User: The target is cell division protein ZapA from a Poribacteria bacterium: MDKKSIKVEIYGAQYTLRASDEDEMKVRKVAQLVDRIMKEIKSRTGYDSPANLAILAALNIADQLYDSQEQFEKIARRLIDNLDRVLTTTS

The starting nanobody, numbered sequentially along its chain: DVQLQASGGGSVQAGGSLRLSCVASQNVNKLLSLGWYRQVPGSQRERVALINIIRISYAGSVEGRFTISRDNAKNSIYLQMNNLKPEDSAVYYCRAALIDIYWGQGTQVTVSS

Predicted complex (target, then binder):
């Protein structure tokens, strides 16, 4: 199965992803979804950091994946720890 | 901090309806994940309904019977609960999540057969 390089734009930055021809459309749609989510979070919250916006997008995706608060908190703690490291570099 | 004030719990017979309300101290549009969870003794808080940036979702056991909604003008989140069953009896909590997670106080829902 041959994979190719696909360029996508997410929140103003370009990324090169590897995907088969069969998966190319799905990869582009997922990139567009992440871009839309990050822009909506910016609009609602006013946060400007792309890293923080990406972490918040991941938290929202995770909140839809887990049925229990305990399962969500396990994943969210790892994501929030990354967010805290990014935030402390701005002061 | 976000303060959440939940209300609307009570006792009803099976087949009845209740509407839970939760008023937030901040603009609910700026809160990314808004939801209702419930807890019975001996178990963890389990998701009942969620509105976030991705979509609205429901626990399978309540789908078609419960509806979550929000009213940005009133900074409020609602849970309309129709066709209630005894297994819906629980303490219900509203929840908001941005970076931190905020909980309202629990409100008891009791459904008698």
């Amino acid at each position: 199965m041959d994979k190719k390089s696909i360029k996508v734009e997410i929140y103003g930055a370009q990324y090169t992803l590897r995907a088969s021809d069969e998966d190319e459309m799905k990869v582009r749609k997922v990139a567009q979804l992440v871009d839309r989510i990050m822009k909506e979070i910016k609009s609602r919250t006013g946060y400007d950091s792309p890293a923080n916006l990406a972490i918040l997008a991941a938290l929202n995706i995770a909140d839809q994946l887990y049925d229990s608060q305990e399962q969500f908190e396990k994943i969210a703690r790892r994501l929030i720890d990354n967010l805290d490291r990014v935030l402390t570099t701005t002061s | 901090d976000v303060q959440l004030q939940a209300s609307g719990g009570g006792s009803v017979q099976a087949g009845g309806s209740l509407r839970l309300s939760c008023v937030a101290s901040q603009n609910v549009n700026k809160l990314l994940s808004l939801g209702w969870y419930r807890q019975v003794p001996g178990s963890q808080r389990e998701r009942v309904a969620l509105i976030n940036i991705i979509r609205i979702s429901y626990a399978g056991s309540v789908e078609g019977r419960f509806t979550i909604s929000r009213d940005n003008a009133k900074n409020s989140i609602y849970l309309q609960m129709n066709n209630l069953k005894p297994e819906d009896s629980a303490v219900y909590y509203c929840r908001a999540a941005l970076i931190d997670i905020y909980w309202g106080q629990g409100t008891q829902v009791t459904v008698s057969s």

Reply: All structures and binding effects here are computed predictions, and no binder has been made or tested.

User: If the starting sequence acquires L32I+I53P, which way does binding move?

Reply: Sharply downward, most likely, so the start remains the parent sequence. In CDR1, L32 lies against target I41, R44, T45 and L56, while I53 in CDR2 covers target I37, E40, I41, R44 and N60. The variant has no reliable pose. Proline may distort CDR2, though either edit could disturb this partly hydrophobic patch.

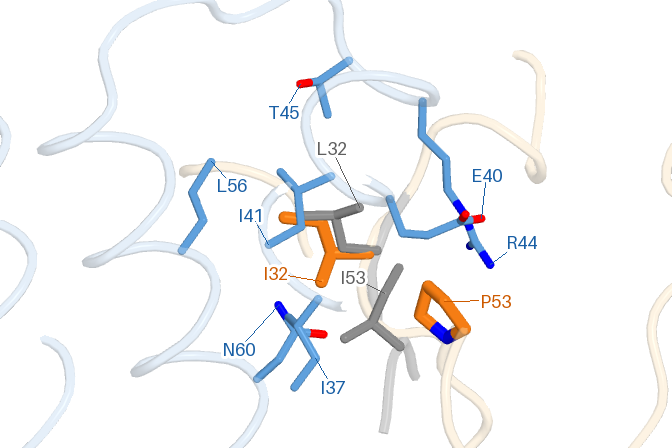
L32I+I53P is overlaid on the parent's pose near target I37, I41, R44 and L56, with old side chains gray, new ones orange and target residues blue. These views use one predicted model apiece and draw its polar contacts as dashes; the discussion ignores those that don't recur across predictions.

User: Characterise the binding outcome of S33P+R95P.

Reply: Severely impaired binding is predicted. Binder S33 hydrogen-bonds to target D63, and R95 in CDR3 forms a salt bridge with D63, hydrogen-bonds to Q69 and touches F72. Proline can supply neither the hydrogen bonds nor the charge, which may be why no dependable pose emerges.

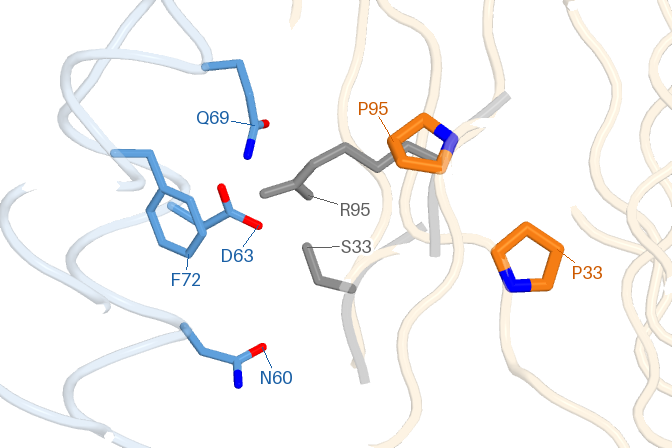
S33P+R95P is overlaid on the parent's pose beside target D63, Q69 and F72.

User: What does L50A+I53Y do to binding?

Reply: It greatly impairs predicted binding, leaving the binder's placement uncertain. L50 in CDR2 normally rests on target D63 and Q64. Alanine may leave a gap there, while tyrosine may crowd the site that I53 fills beside target I37 and I41.

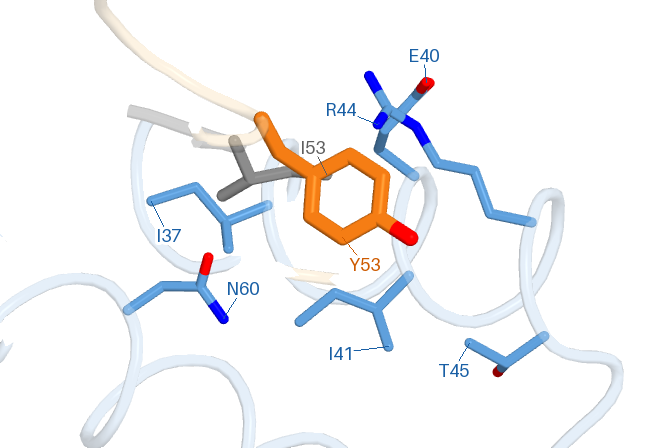
I53Y is overlaid on the parent's pose among target I37, E40, I41 and N60.

User: Is R55T+R95I likely to make the binder stickier?

Reply: No, likely far less sticky, and no convincing pose is found. R55 in CDR2 leans on target Q64 and hydrogen-bonds to it through its backbone, a bond threonine could in principle keep. Isoleucine at 95 cannot pair with target D63, making it the likelier culprit.

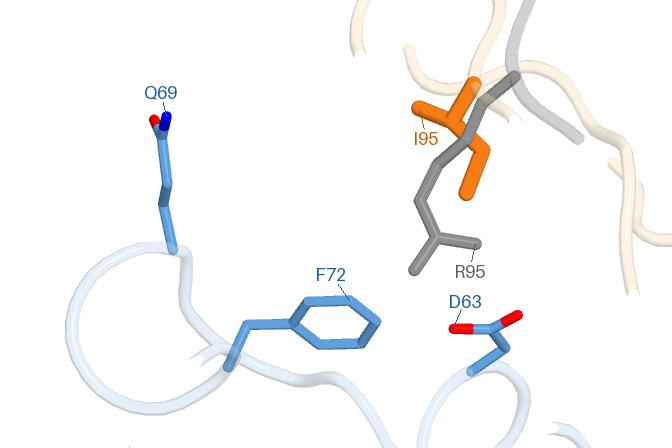
R95I is shown with target D63, Q69 and F72.

User: Does N29Y+K30R loosen the hold on the target?

Reply: No, the predicted hold is about the same, and the parent sequence stays. Both CDR1 residues originally just graze the target. Y29 now lies against target R44, and R30 meets target T45 and hydrogen-bonds to its backbone. The binder's framework, however, loses its backbone bond to target Q69 and contact with S68, perhaps cancelling the gains.

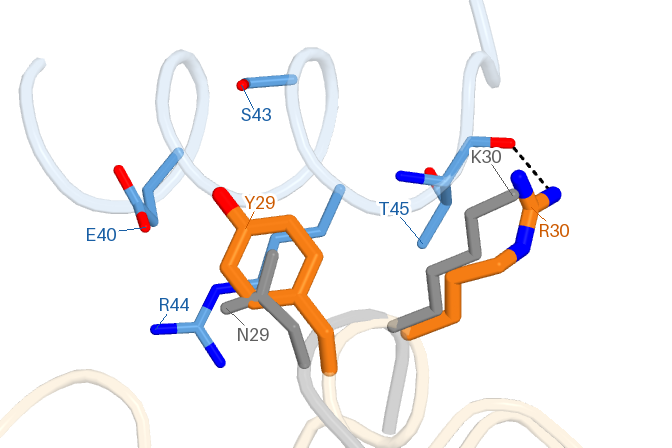
N29Y+K30R is shown beside target R44 and T45.

User: Predict the effect of N29Y+A97F on complex formation.

Reply: Complex formation is predicted to be favoured, and this becomes the parent sequence. Y29 again settles against target R44. In CDR3, A97 has no lasting contact, whereas F97 reaches target L59, plausibly burying hydrophobic surface. The previous trial's flat result points toward A97F, though neither edit appears alone.

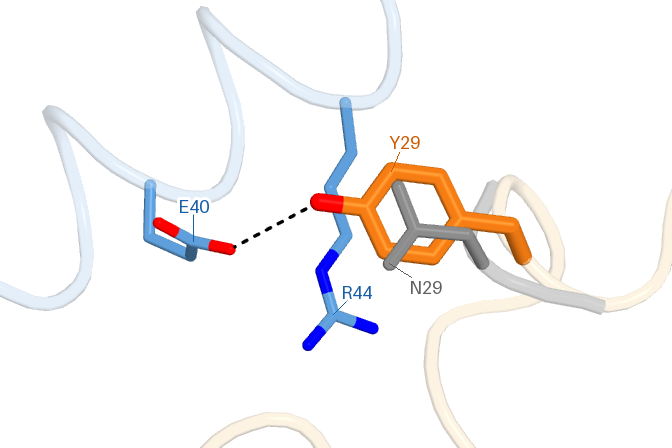
N29Y is shown beside target E40 and R44.

User: If the parent sequence acquires R55Y+R95K, where does binding go?

Reply: Steeply downward, most likely, with no trustworthy pose. Tyrosine replaces the arginine resting on target Q64. Lysine keeps the charge at 95, but lacks the broad guanidinium group with which arginine can link target D63 and Q69. Charge alone may be insufficient, although R55Y could also be responsible.

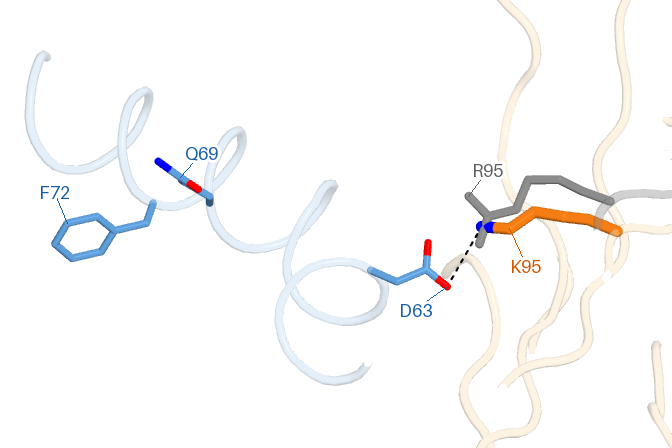
R95K is shown with target D63, Q69 and F72.

User: How would you characterise binding with L50F+N52Q?

Reply: Impaired, according to the prediction. F50 keeps leucine's contact with target Q64 but loses D63. In CDR2, N52 hydrogen-bonds to target Q64 and the backbone of N60, and the longer Q52 keeps only the latter bond. The framework's backbone bonds to target D67 and Q69 also vanish, suggesting that the added bulk shifts the binder.

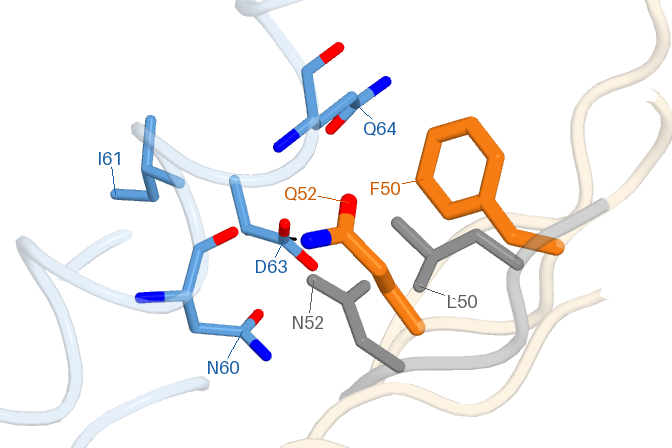
L50F+N52Q is shown against target N60, D63 and Q64.

User: Explain what L32Y+I54S does to binding.

Reply: It is predicted to impair binding heavily. Y32 gives up leucine's contacts with target I41, R44 and L56 and only brushes N60. In CDR2, I54 nestles among target I37, N60, I61 and Q64, which the small, polar serine scarcely reaches. Binder I53 also leaves target I41 and R44, so lost hydrophobic packing is a plausible cause.

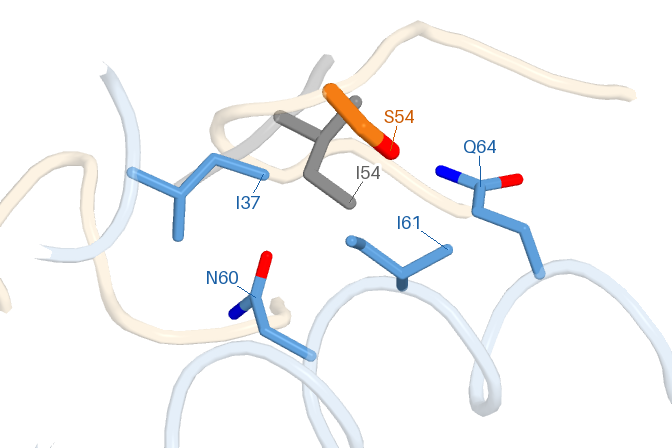
I54S is shown among target I37, N60, I61 and Q64.

User: Would L32T+L98F make the binder stickier?

Reply: No, likely about unchanged, so neither edit is kept. T32 trades leucine's packing for a hydrogen bond to target N60. In CDR3, L98 only skims target T45 and L56, while F98 sits firmly against both. The new bond and the ring may compensate for what L32 supplied.

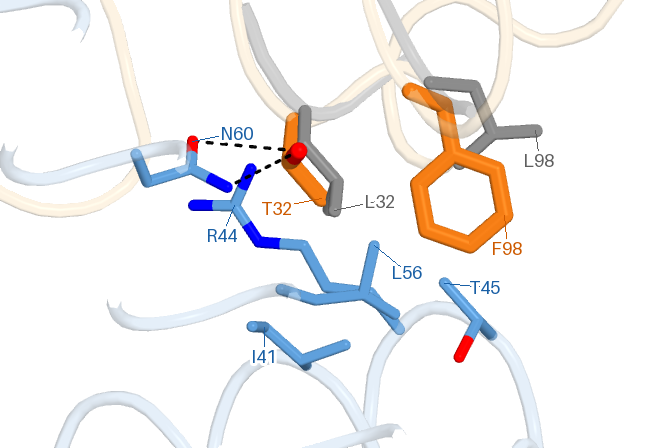
L32T+L98F is shown near target I41, T45, L56 and N60.

User: Does N52G+R55G reduce the binder's hold?

Reply: Yes, the predicted hold is reduced. G52 loses asparagine's hydrogen bonds to target N60 and Q64. G55 retains the backbone bond to Q64 but has no side chain to rest there. Two glycines may also make CDR2 too flexible.

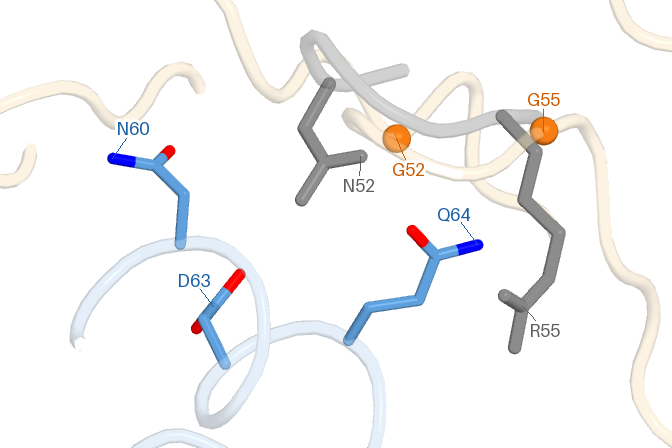
N52G+R55G is shown with target N60, D63 and Q64.

User: What is predicted for complex formation with K30R+I54L?

Reply: It is predicted to be essentially unaffected, and the parent sequence stands. R30 turns lysine's glancing contact into a hydrogen bond with the backbone of target T45. L54 preserves isoleucine's contacts with target I37, N60 and I61, though not Q64, suggesting that a similar aliphatic side chain can serve here.

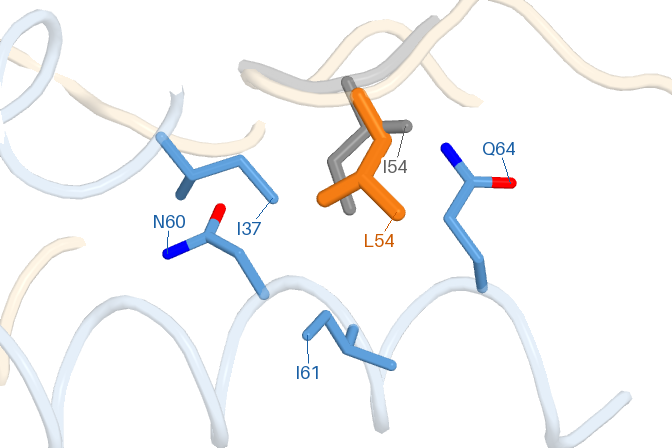
I54L is shown among target I37, N60, I61 and Q64.

User: Suppose the parent sequence gains R55K+I99G. Which way does binding move?

Reply: Upward, most likely, and both edits carry forward. K55 keeps arginine's backbone bond and packing with target Q64. In CDR3, I99 lies against target I80 and L83, which G99 hardly touches, so the local contacts do not explain the gain. The loops may seat differently, since new hydrogen bonds link the binder's L31 backbone to target R44, and its L32 backbone and N52 to target N60.

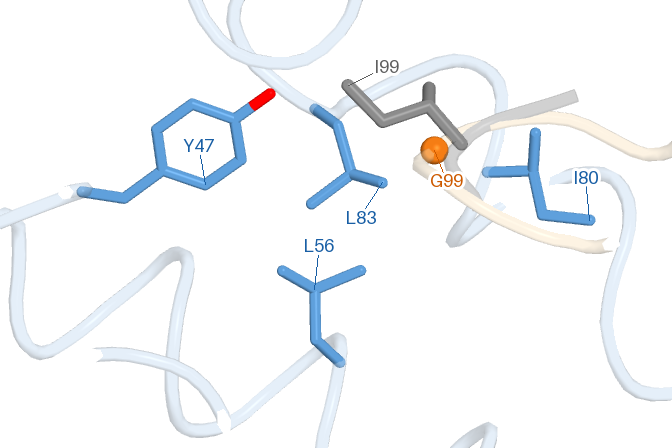
I99G is shown near target L56, I80 and L83.

User: Characterise the outcome of L32D+R95N.

Reply: Predicted binding is drastically impaired, and no credible pose remains. Aspartate puts a charge where L32 meets the hydrophobic target residues I41 and L56. Asparagine at 95 is short and neutral, unable to form arginine's salt bridge with target D63. Either could account for the loss.

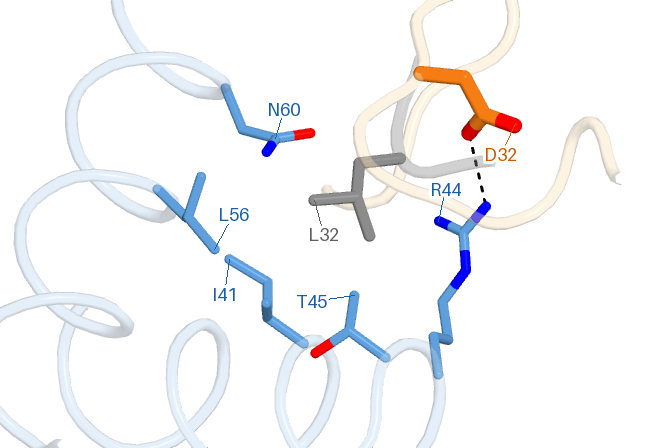
L32D is shown near target I41, R44, L56 and N60.

User: What effect does L50K+D100A have on binding?

Reply: It strongly impairs predicted binding. K50 gains a salt bridge with target D63 but drops leucine's contact with Q64. In CDR3, A100 loses aspartate's salt bridge with target R77 and its contact with I80. Binder R47 and N52 also lose hydrogen bonds to the target's backbone, so the new charge pair apparently cannot repay what is disrupted.

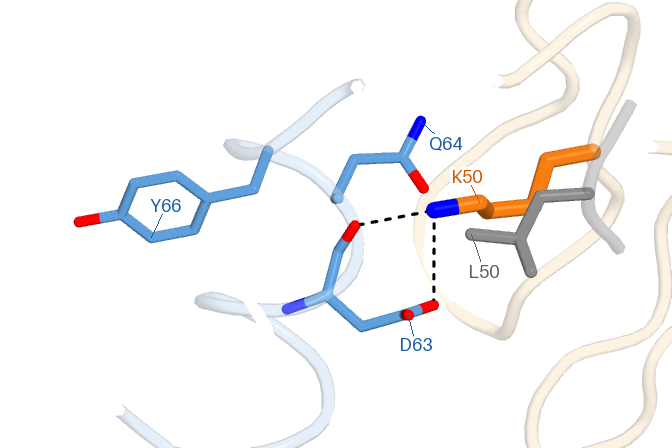
L50K is shown beside target D63, Q64 and Y66.

User: Is the binder likely to be stickier with K30R+F97I?

Reply: Yes, likely stickier, and this becomes the parent sequence. R30 makes only faint contact, as lysine does. F97, which by now touches target L56, L59 and I80, gives way to an isoleucine resting on F72, and binder I54 regains target Q64. Earlier trials containing K30R are flat, hinting that the smaller hydrophobic residue at 97 fits better, but the edit is not isolated.

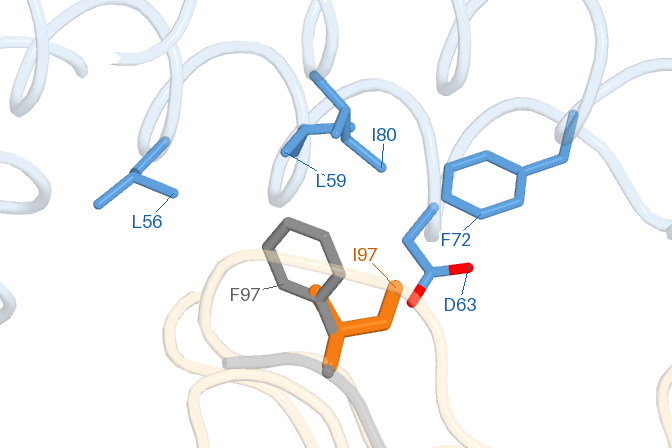
F97I is shown with target L56, L59, F72 and I80.

User: Does N52Y+G99L weaken the hold?

Reply: Yes, the predicted hold is greatly reduced. Y52 exchanges asparagine's hydrogen bonds to target N60 and Q64 for one to the backbone of D63, while binder L50 loses its packing and I53 its bond to N60. L99 reaches target Y47, L56, L83 and T88 where glycine makes little contact, yet this seemingly cannot offset a disturbed CDR2.

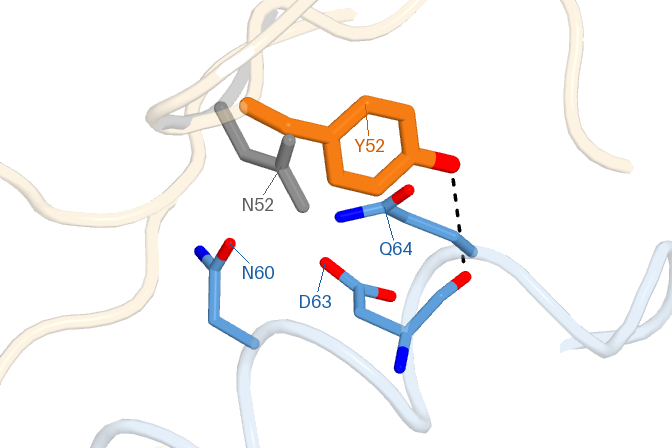
N52Y is shown beside target N60, D63 and Q64.

User: Predict how I53V+L98E affects complex formation.

Reply: Complex formation is predicted to be disfavoured. The shorter V53 keeps isoleucine's contacts with target I37, E40 and N60 but misses I41. E98 replaces leucine's light touch on target T45 and L56 with a hydrogen bond to Y47. The backbone bonds from binder L31 and L32 to target R44 and N60 also disappear, which may add to the cost.

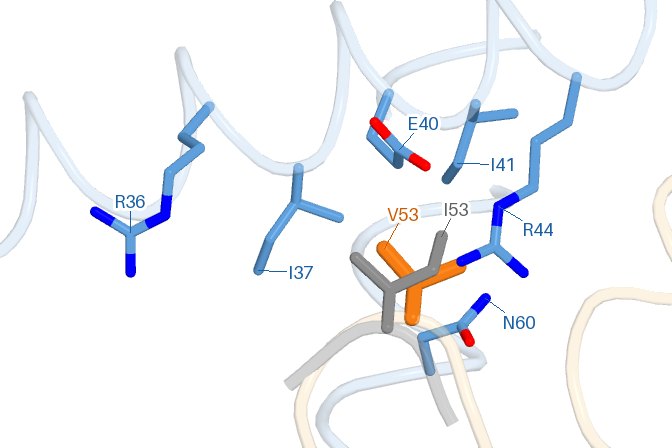
I53V is shown among target I37, E40, I41 and N60.

User: Which design is best overall?

Reply: The one carrying N29Y+K30R+R55K+A97I+I99G is predicted to bind far better than the start, with moderate confidence in its modelled interface.

Its sequence is: DVQLQASGGGSVQAGGSLRLSCVASQNVYRLLSLGWYRQVPGSQRERVALINIIKISYAGSVEGRFTISRDNAKNSIYLQMNNLKPEDSAVYYCRAILGDIYWGQGTQVTVSS

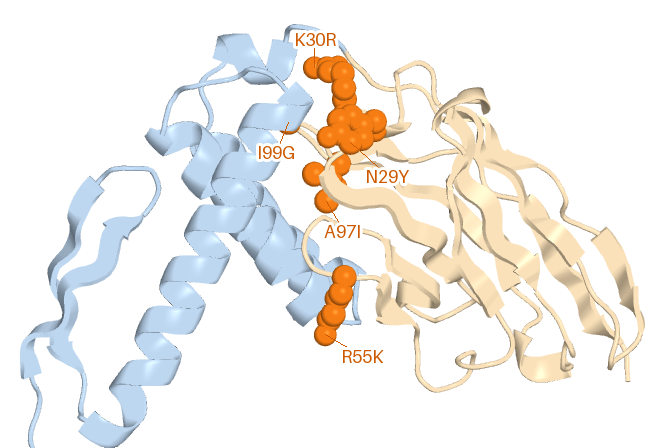
The final complex shows the target in pale blue and the binder in pale orange, with side chains that differ from the start as orange spheres.

User: What does this target want from a binder?

Reply: The predictions favour a polar core on the target helix bearing N60, D63 and Q64, flanked by snug hydrophobic contacts. Because the edits come in pairs, individual preferences are inferences.

Arginine at binder position 95, joining S33 at target D63 and also reaching Q69, looks especially important, as every variant replacing it loses a reliable pose. Position 52 favours asparagine for hydrogen bonding to target N60 and Q64, with leucine alongside at 50 and lysine or arginine at 55. Framework R47 and CDR3 D100 supply salt bridges to target D67 and R77.

The target patch of I37, I41, L56 and I61 suits aliphatic side chains: isoleucine at binder position 53, isoleucine or leucine at 54, and leucine at 32, where threonine is tolerated alongside F98. The best design also places Y29 against target R44 and a hydrophobic I97 against F72, with glycine at 99.

The predictions argue against prolines at the contacts tried, aromatic rings at 32, 50, 52, 53 or 55, new charges at 32, 50 or 98, and shrinking the side chains at 52 to 54. Extra contacts appear to be worth little when they come at the expense of the hydrogen bonds around target N60, D63 and Q64.